The target was a cyclodeaminase/cyclohydrolase domain-containing protein from Eubacteriales, possibly a single domain of a longer chain. Its binding site was formed mainly by helices, with a few loop residues among them, and the binder was a 63-residue minibinder. All structures here were computer models, so every effect on binding is a prediction and not a measurement.

Target sequence: MGYISVLENILDSVDVTVGGGSASAFSGAMAAGLIGMVARLSLNKDYGLEDRKYIELADELDTLNVELIKGMQDDACAYMMITKAYKLPKSTDEEKAIRREAIESAGVGGALAPLNNANLCKRVYEIGKILEGKSNTNAASDLNIGINLAKVGVDGCVQNIEANLPLIKNESILEKFKNDINNIELKMEEI

Starting binder sequence: MTLEEIRELFAEAAERYYKYKKKVEEAGKNASPVDKVLYAMALQIYNLRKIILEDYEEEEAEQ

Here is the predicted structure of the unmutated complex.
Amino acid sequence: MGYISVLENILDSVDVTVGGGSASAFSGAMAAGLIGMVARLSLNKDYGLEDRKYIELADELDTLNVELIKGMQDDACAYMMITKAYKLPKSTDEEKAIRREAIESAGVGGALAPLNNANLCKRVYEIGKILEGKSNTNAASDLNIGINLAKVGVDGCVQNIEANLPLIKNESILEKFKNDINNIELKMEEI
Amino acid sequence: MTLEEIRELFAEAAERYYKYKKKVEEAGKNASPVDKVLYAMALQIYNLRKIILEDYEEEEAEQ
Repeated sequence: MGYISVLENILDSVDVTVGGGSASAFSGAMAAGLIGMVARLSLNKDYGLEDRKYIELADELDTLNVELIKGMQDDACAYMMITKAYKLPKSTDEEKAIRREAIESAGVGGALAPLNNANLCKRVYEIGKILEGKSNTNAASDLNIGINLAKVGVDGCVQNIEANLPLIKNESILEKFKNDINNIELKMEEI
Repeated sequence: MTLEEIRELFAEAAERYYKYKKKVEEAGKNASPVDKVLYAMALQIYNLRKIILEDYEEEEAEQ
């Protein structure tokens, strides 16, 4: 019920609380599963890495999968906090000030959730690239699909971070997010 | 951020949303998982930009 229900809600545009940030994290979770399968299919043969290394990478991918599934829910909750903040009363100057603070706080949370998910997707992608040319050749197409899904997950999470930046007025916080995005993008280019 | 800047961000989000919406609807049940993810992200960004824009426009109308 969990994964399929969340996926159905993402693909049914009626439920905006399970939106594109959750879909991007799910893309990374699917990638972790596929790349983990490829790592395990490489055991007991000579594809260029020790069996111990394939097991270590596959176990890490299992952890990343679990963390990305949690990341789907964290993103949905963060988005809901944004919508709640915008619904706060704004009739008095005091109400406007409280609302503005709530909107900025929710915007920060809305950027932090996909930032965490982007870093998880990045690690999945990195593991996929480690296995490139060093894994079961009969599963090469599955590896390529996994690498592409991880990349889509990174790109989607980064876009979600960027989409929340207009809610944030604190320049120090904005600069940190912009640096985090730049660092993720630079790392993706290096890998 | 100015109202004109947020209008521009909304227009970009709307264009991207309608592009992927069309692609997914034309593909129907054959839509790829990647395209569905891109559609979902575009919709979320569109909705967020709409909320931000409506708030900016309401604030300017009060002045």

The binder's second helix made most of the starting contacts. It ran from the target's Leu11 and Ala23, past Gln159, Asn160 and Ala163, to Tyr86, Lys90 and Arg99. Every substitution below was made in the binder.

Trial 1 made the substitution P33I in the second helix, where proline had no consistent contact with the target. The design ranked higher, and Ile33 was carried forward. It packed against the target's Leu7 and Met30, while the binder's Val37 traded target Ala23 for Ser27. The branched hydrocarbon probably covered a nonpolar patch that the compact proline ring had left exposed.

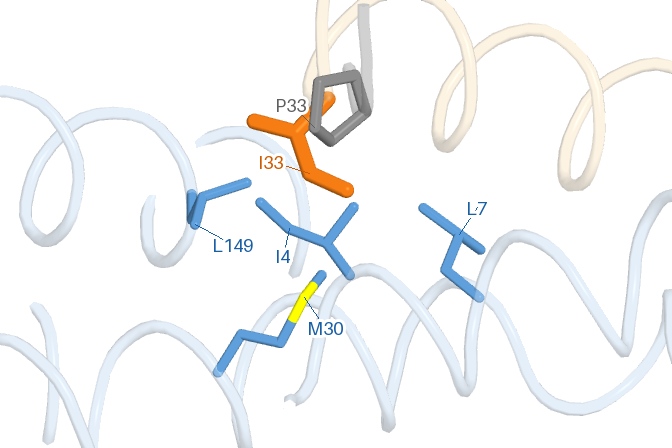
P33I is shown near target Leu7 and Met30, with the old side chain gray, the new one orange and target residues blue. Dashes in these pictures mark polar contacts in a single prediction; the text goes by what most predictions agree on, which may be fewer bonds.

Trial 2 tested R49Y, replacing an arginine that only grazed the target's Ala163. The substitution was predicted to be tolerated, with no gain, and was not kept. Tyrosine rested against Ala163, but the binder's Lys36 and Val37 gave up some packing, which may have offset any benefit.

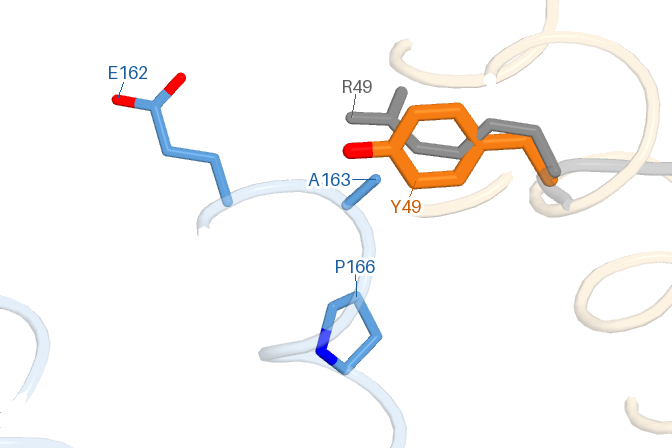
R49Y is shown with target Glu162, Ala163 and Pro166.

Trial 3 combined K36L and L43E. Lys36 had lain against the target's Leu7 and Leu11 and formed a salt bridge with Glu8, whereas Leu43 had no lasting contact. The pair ranked about level with the best design so far and was set aside. Leu36 made no regular contact, and Glu43 just brushed target Val16. The lysine's interactions seemed dispensable, although opposing effects could have cancelled.

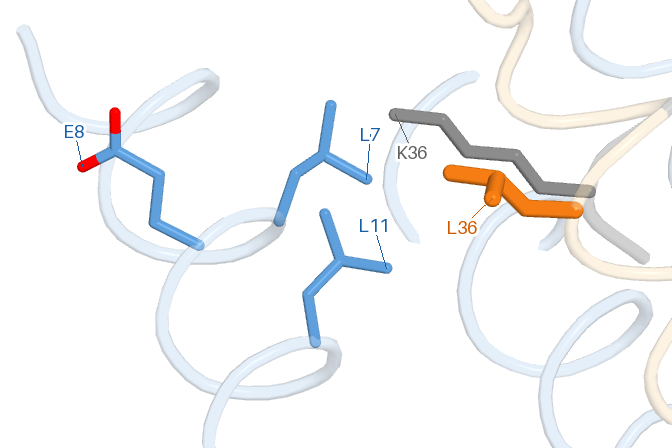
K36L is shown with target Leu7, Glu8 and Leu11.

Trial 4 paired I33P with A40D. Ile33 had been touching the target's Leu7 and Met30, and Ala40 its Leu11. The design was predicted to bind far more weakly and was dropped. Pro33 now sat against Leu11, Asp40 scarcely reached target Val18 and Ala23, and the binder's Lys36 and Gln44 lost packing. Undoing the earlier gain probably cost something, and so might placing a charge near nonpolar groups, but the two effects could not be separated.

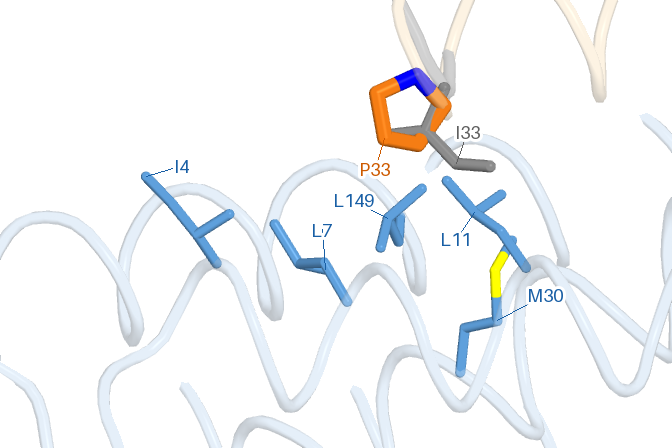
I33P is shown with target Leu7, Leu11 and Met30.

Trial 5 introduced M41Q, where methionine had rested on the target's Gly156. This was predicted to stabilize the complex, and it joined Ile33 in the best design so far. Glutamine kept the Gly156 contact and added hydrogen bonds to target Ser24 and the backbone of Val152. An amide both donates and accepts hydrogen bonds, so it probably satisfied polar groups that methionine could only cover.

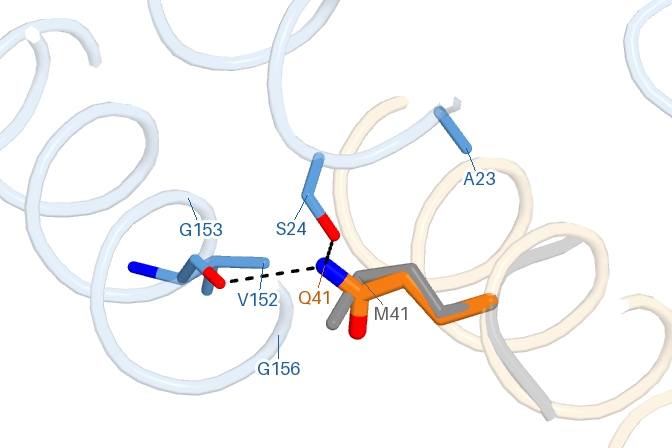
M41Q is shown with target Ser24, Val152 and Gly156.

Trial 6 tested K36L alone. By now the lysine leaned on the target's Leu11 and formed its salt bridge with Asp12. The ranking hardly moved, so lysine stayed. Leucine nestled against target Leu7 and Leu11, and the binder's Tyr39 also reached Leu11. Nonpolar packing apparently made an even exchange for the charge pair.

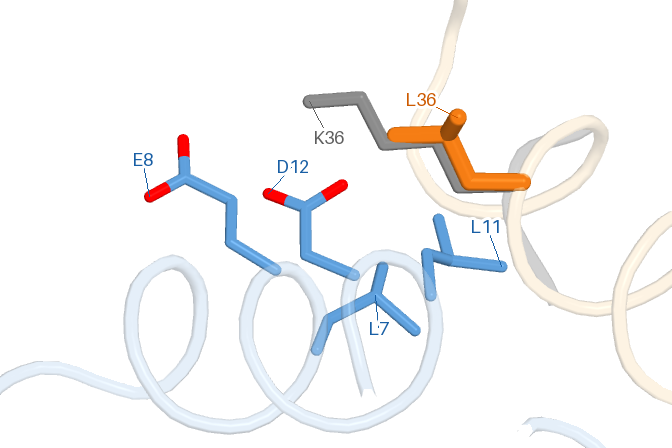
K36L is shown with target Leu7, Leu11 and Asp12.

Trial 7 made K29P in a binder loop, at a residue with no persistent target contact. It was expected neither to help nor to hurt, and was not adopted. Proline also stayed clear of the target. The salt bridge from binder Lys36 to target Asp12 disappeared, a further hint that this pairing mattered little.

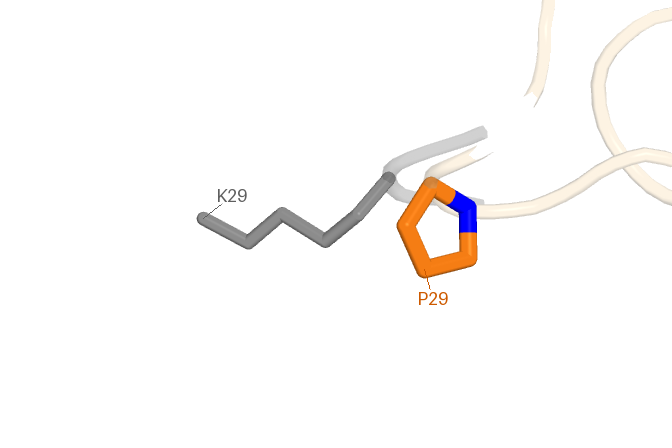
K29P is shown with no target residue close enough to be drawn.

Trial 8 brought together K36L and Q41N. Lys36 had engaged the target's Leu11 and Asp12, while Gln41 had hydrogen-bonded to Ser24 and the Val152 backbone and rested on Gly156. The design was predicted to bind more tightly, and both substitutions were carried forward. Leu36 only skimmed Leu11, but Asn41 hydrogen-bonded to target Ser24, Gln159 and Asn160. Because K36L alone had been neutral in the same design, asparagine was the likelier source of the gain. Being one carbon shorter than glutamine, it seemed to hold its amide in a better place among these polar side chains.

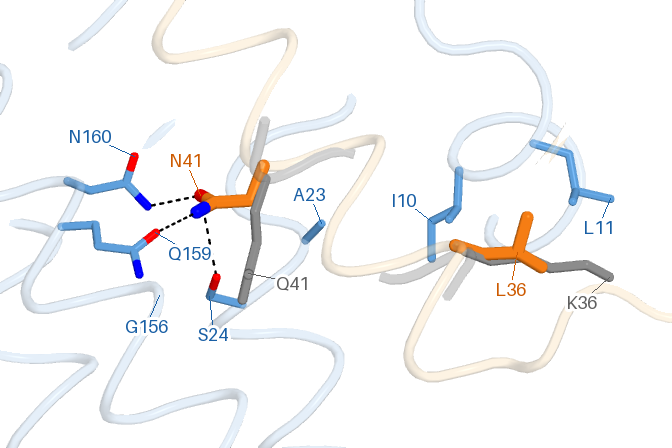
Q41N and K36L are shown with target Leu11, Ser24, Gln159 and Asn160.

Trial 9 examined Q44E, at a glutamine that was hydrogen-bonded to the target's Asp75. The substitution was predicted to be tolerated but offered no advantage, and glutamine remained. Glutamate accepted a hydrogen bond from the backbone of target Ala23 while sitting close to the like charge of Asp75. The new bond may have compensated for the lost one and for the repulsion.

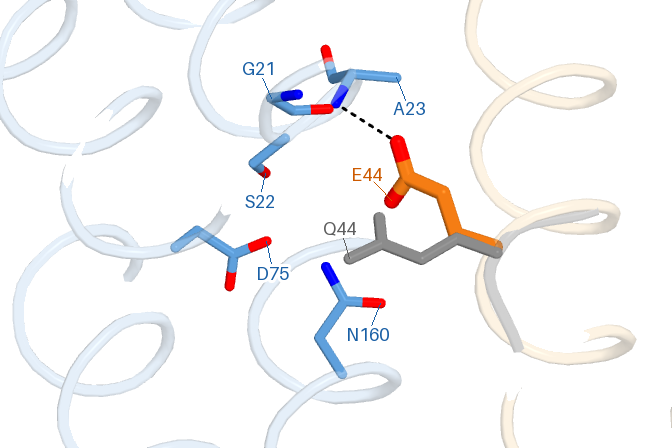
Q44E is shown with target Ala23, Asp75 and Asn160.

Trial 10 made L38I, where leucine had only a glancing contact with the target's Val152. Predicted binding was essentially unchanged, and the substitution was left behind. Isoleucine touched Val152 just as lightly, although the binder's Val37 now packed against it. Side-chain branching probably counted for little at this edge of the interface.

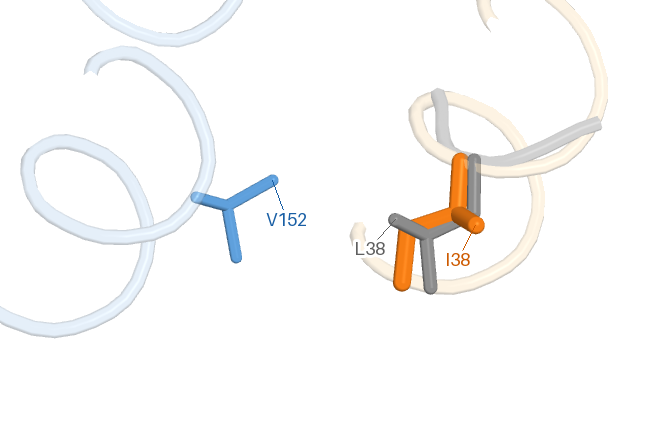
L38I is shown with target Val152.

Trial 11 tried L43M on a leucine that just reached the target's Val14. The design ranked much as before, so Leu43 was retained. The longer, more flexible methionine settled against target Leu11, but this peripheral contact was apparently too modest to matter.

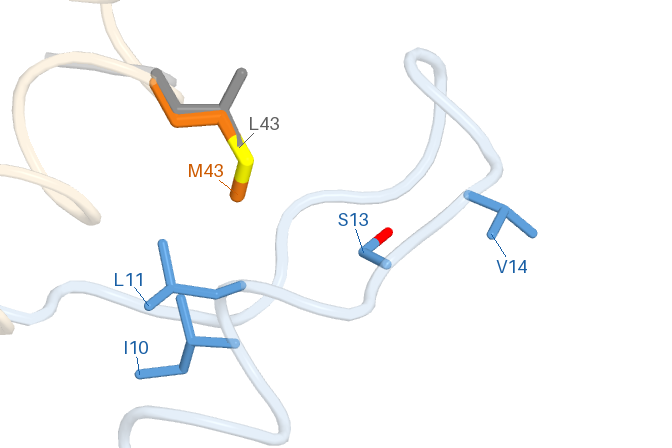
L43M is shown with target Leu11 and Val14.

Trial 12 introduced I33W, where isoleucine was lying against the target's Met30. The substitution was predicted to be damaging and was discarded. Tryptophan kept Met30 and also reached target Tyr3, and the binder's Val37 and Gln44 gained contacts, so the contacts alone did not explain the decline. The large, rigid ring may have fitted this patch less comfortably than isoleucine.

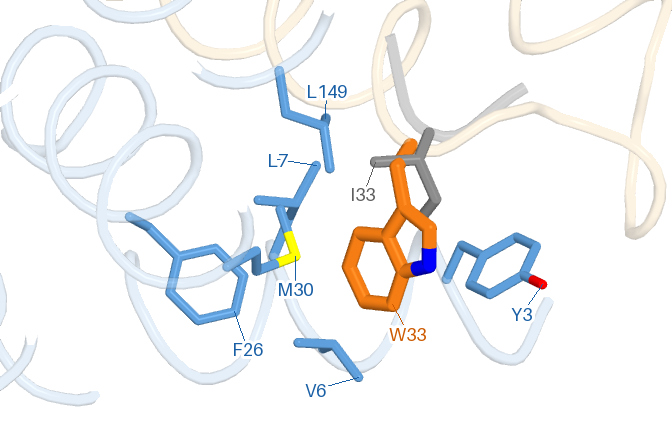
I33W is shown with target Tyr3, Leu7 and Met30.

Trial 13 joined A40M to Q44E. Ala40 had lightly touched the target's Ile10 and Ala23, and Gln44 had its hydrogen bond to Asp75. Together they left the ranking about where it was, and neither was kept. Met40 merely grazed Ala23, while Glu44 again bonded to the Ala23 backbone near the negative Asp75. Since Q44E alone had been neutral, position 40 appeared to accept a larger uncharged side chain without profiting from it.

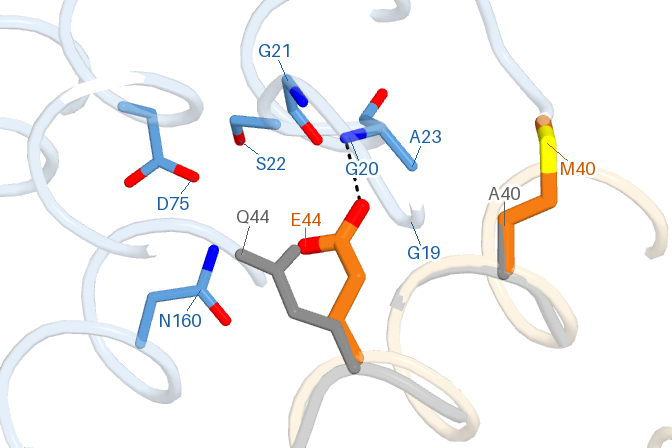
Q44E and A40M are shown with target Gly20, Ala23 and Asp75.

Trial 14 tested N41L, replacing the asparagine that hydrogen-bonded to the target's Ser24, Gln159 and Asn160. The design ranked lower, and asparagine stayed. Leucine packed against target Gly156 and Gln159, and the binder's Gln44 gained contacts with target Gly20 and Gly21. Leucine resembles asparagine in shape but has no side-chain group for hydrogen bonding. As with the original methionine, packing seemed a poor replacement for polar pairing here.

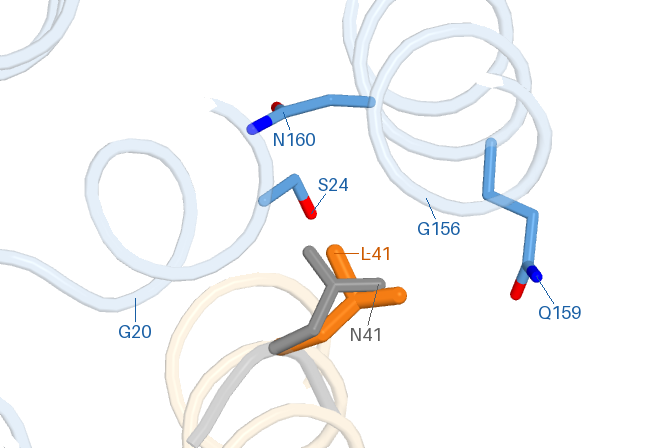
N41L is shown with target Ser24, Gly156, Gln159 and Asn160.

Trial 15 shortened two side chains with Q44N and E62D. Gln44 had bonded to the target's Asp75, and Glu62 had been in marginal contact with Lys90. The pair was predicted to be neutral and was not carried forward. Asn44 only brushed target Val14 and Gly21, and Asp62 had no dependable contact. Neither original interaction appeared essential.

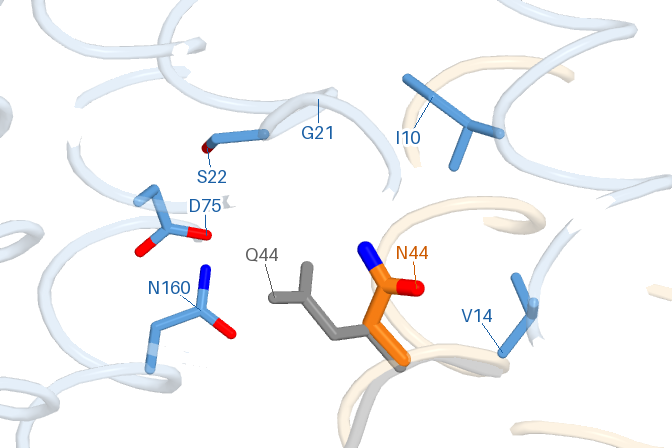
Q44N is shown with target Val14, Gly21 and Asp75.

Trial 16 made D55A. The aspartate had rested on the target's Tyr86 and formed salt bridges with Lys90 and Arg99. The substitution was predicted to destabilize the complex, so Asp55 was kept. Alanine still touched Tyr86 but could not pair with either positive charge. The binder's Glu59 and Glu62 took up salt bridges to Arg99 and Lys90, respectively, yet apparently could not replace a carboxylate placed to reach both.

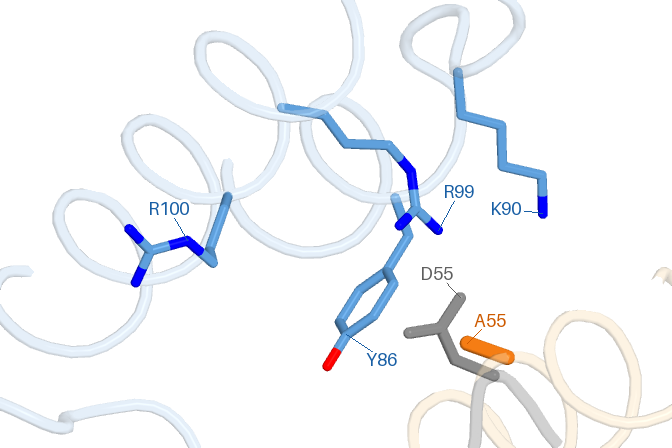
D55A is shown with target Tyr86, Lys90 and Arg99.

Trial 17 combined V37Y and Q44N. Val37 had sat against the target's Ala23 and Ser27, and Gln44 had hydrogen-bonded to Asp75. The design ranked far lower and was set aside. Tyr37 packed against target Ala23, Ser24 and Val152, hydrogen-bonding to Ser24 and the Val152 backbone. Asn44 lay against target Gly19 and Gly20 and bonded to Asn160, while the binder's Asn41 lost its bond to Ser24. Q44N had been tolerated alongside E62D, so suspicion fell on the bulky tyrosine, which may have crowded the site and competed for Ser24. It was not tested alone, however.

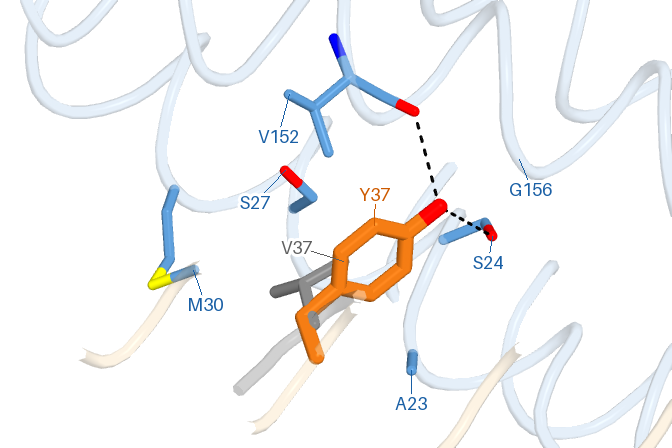
V37Y is shown with target Ala23, Ser24, Ser27 and Val152.

The best design overall came from trial 8 and differed from the start by P33I, K36L and M41N. It ranked far higher than the starting binder, and its interface was predicted with confidence.

Final binder sequence: MTLEEIRELFAEAAERYYKYKKKVEEAGKNASIVDLVLYANALQIYNLRKIILEDYEEEEAEQ

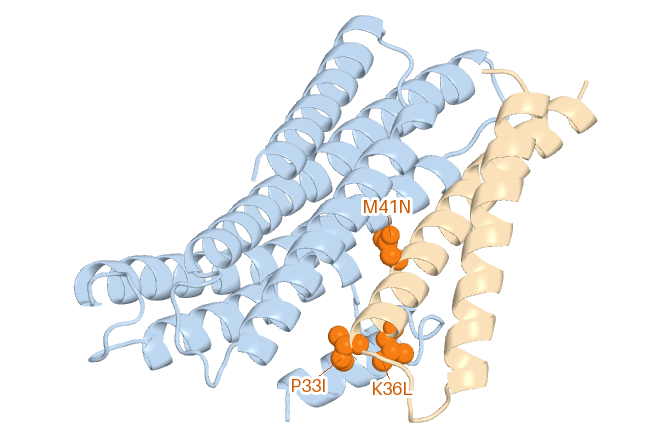
The final complex is shown with the target pale blue, the binder pale orange and the side chains that differ from the start as orange spheres.

For this target, the predictions favor a helix that matches its chemistry to each stretch of the site. Binder position 33 did best with a medium-sized hydrophobic side chain, isoleucine, against target Met30. Position 41 favored a short amide, asparagine, hydrogen-bonding to target Ser24, Gln159 and Asn160. Position 55 favored a negative charge facing target Lys90 and Arg99. Between them, the binder's Ile45, Leu48, Ile51 and Ile52 formed a nonpolar strip along target Ile82, Tyr86, Ala163 and Leu167, and its Glu58 also paired with Lys90, though none of these was varied.

Binder positions 29, 36, 38, 43, 44, 49 and 62 appeared forgiving of the substitutions tried. The predictions argue against proline or tryptophan at 33, a hydrophobic residue at 41 and removal of the charge at 55. Less certainly, since each came with a second substitution, they discourage aspartate at 40 and tyrosine in place of the small valine at 37, which sat against target Ala23 and Ser27.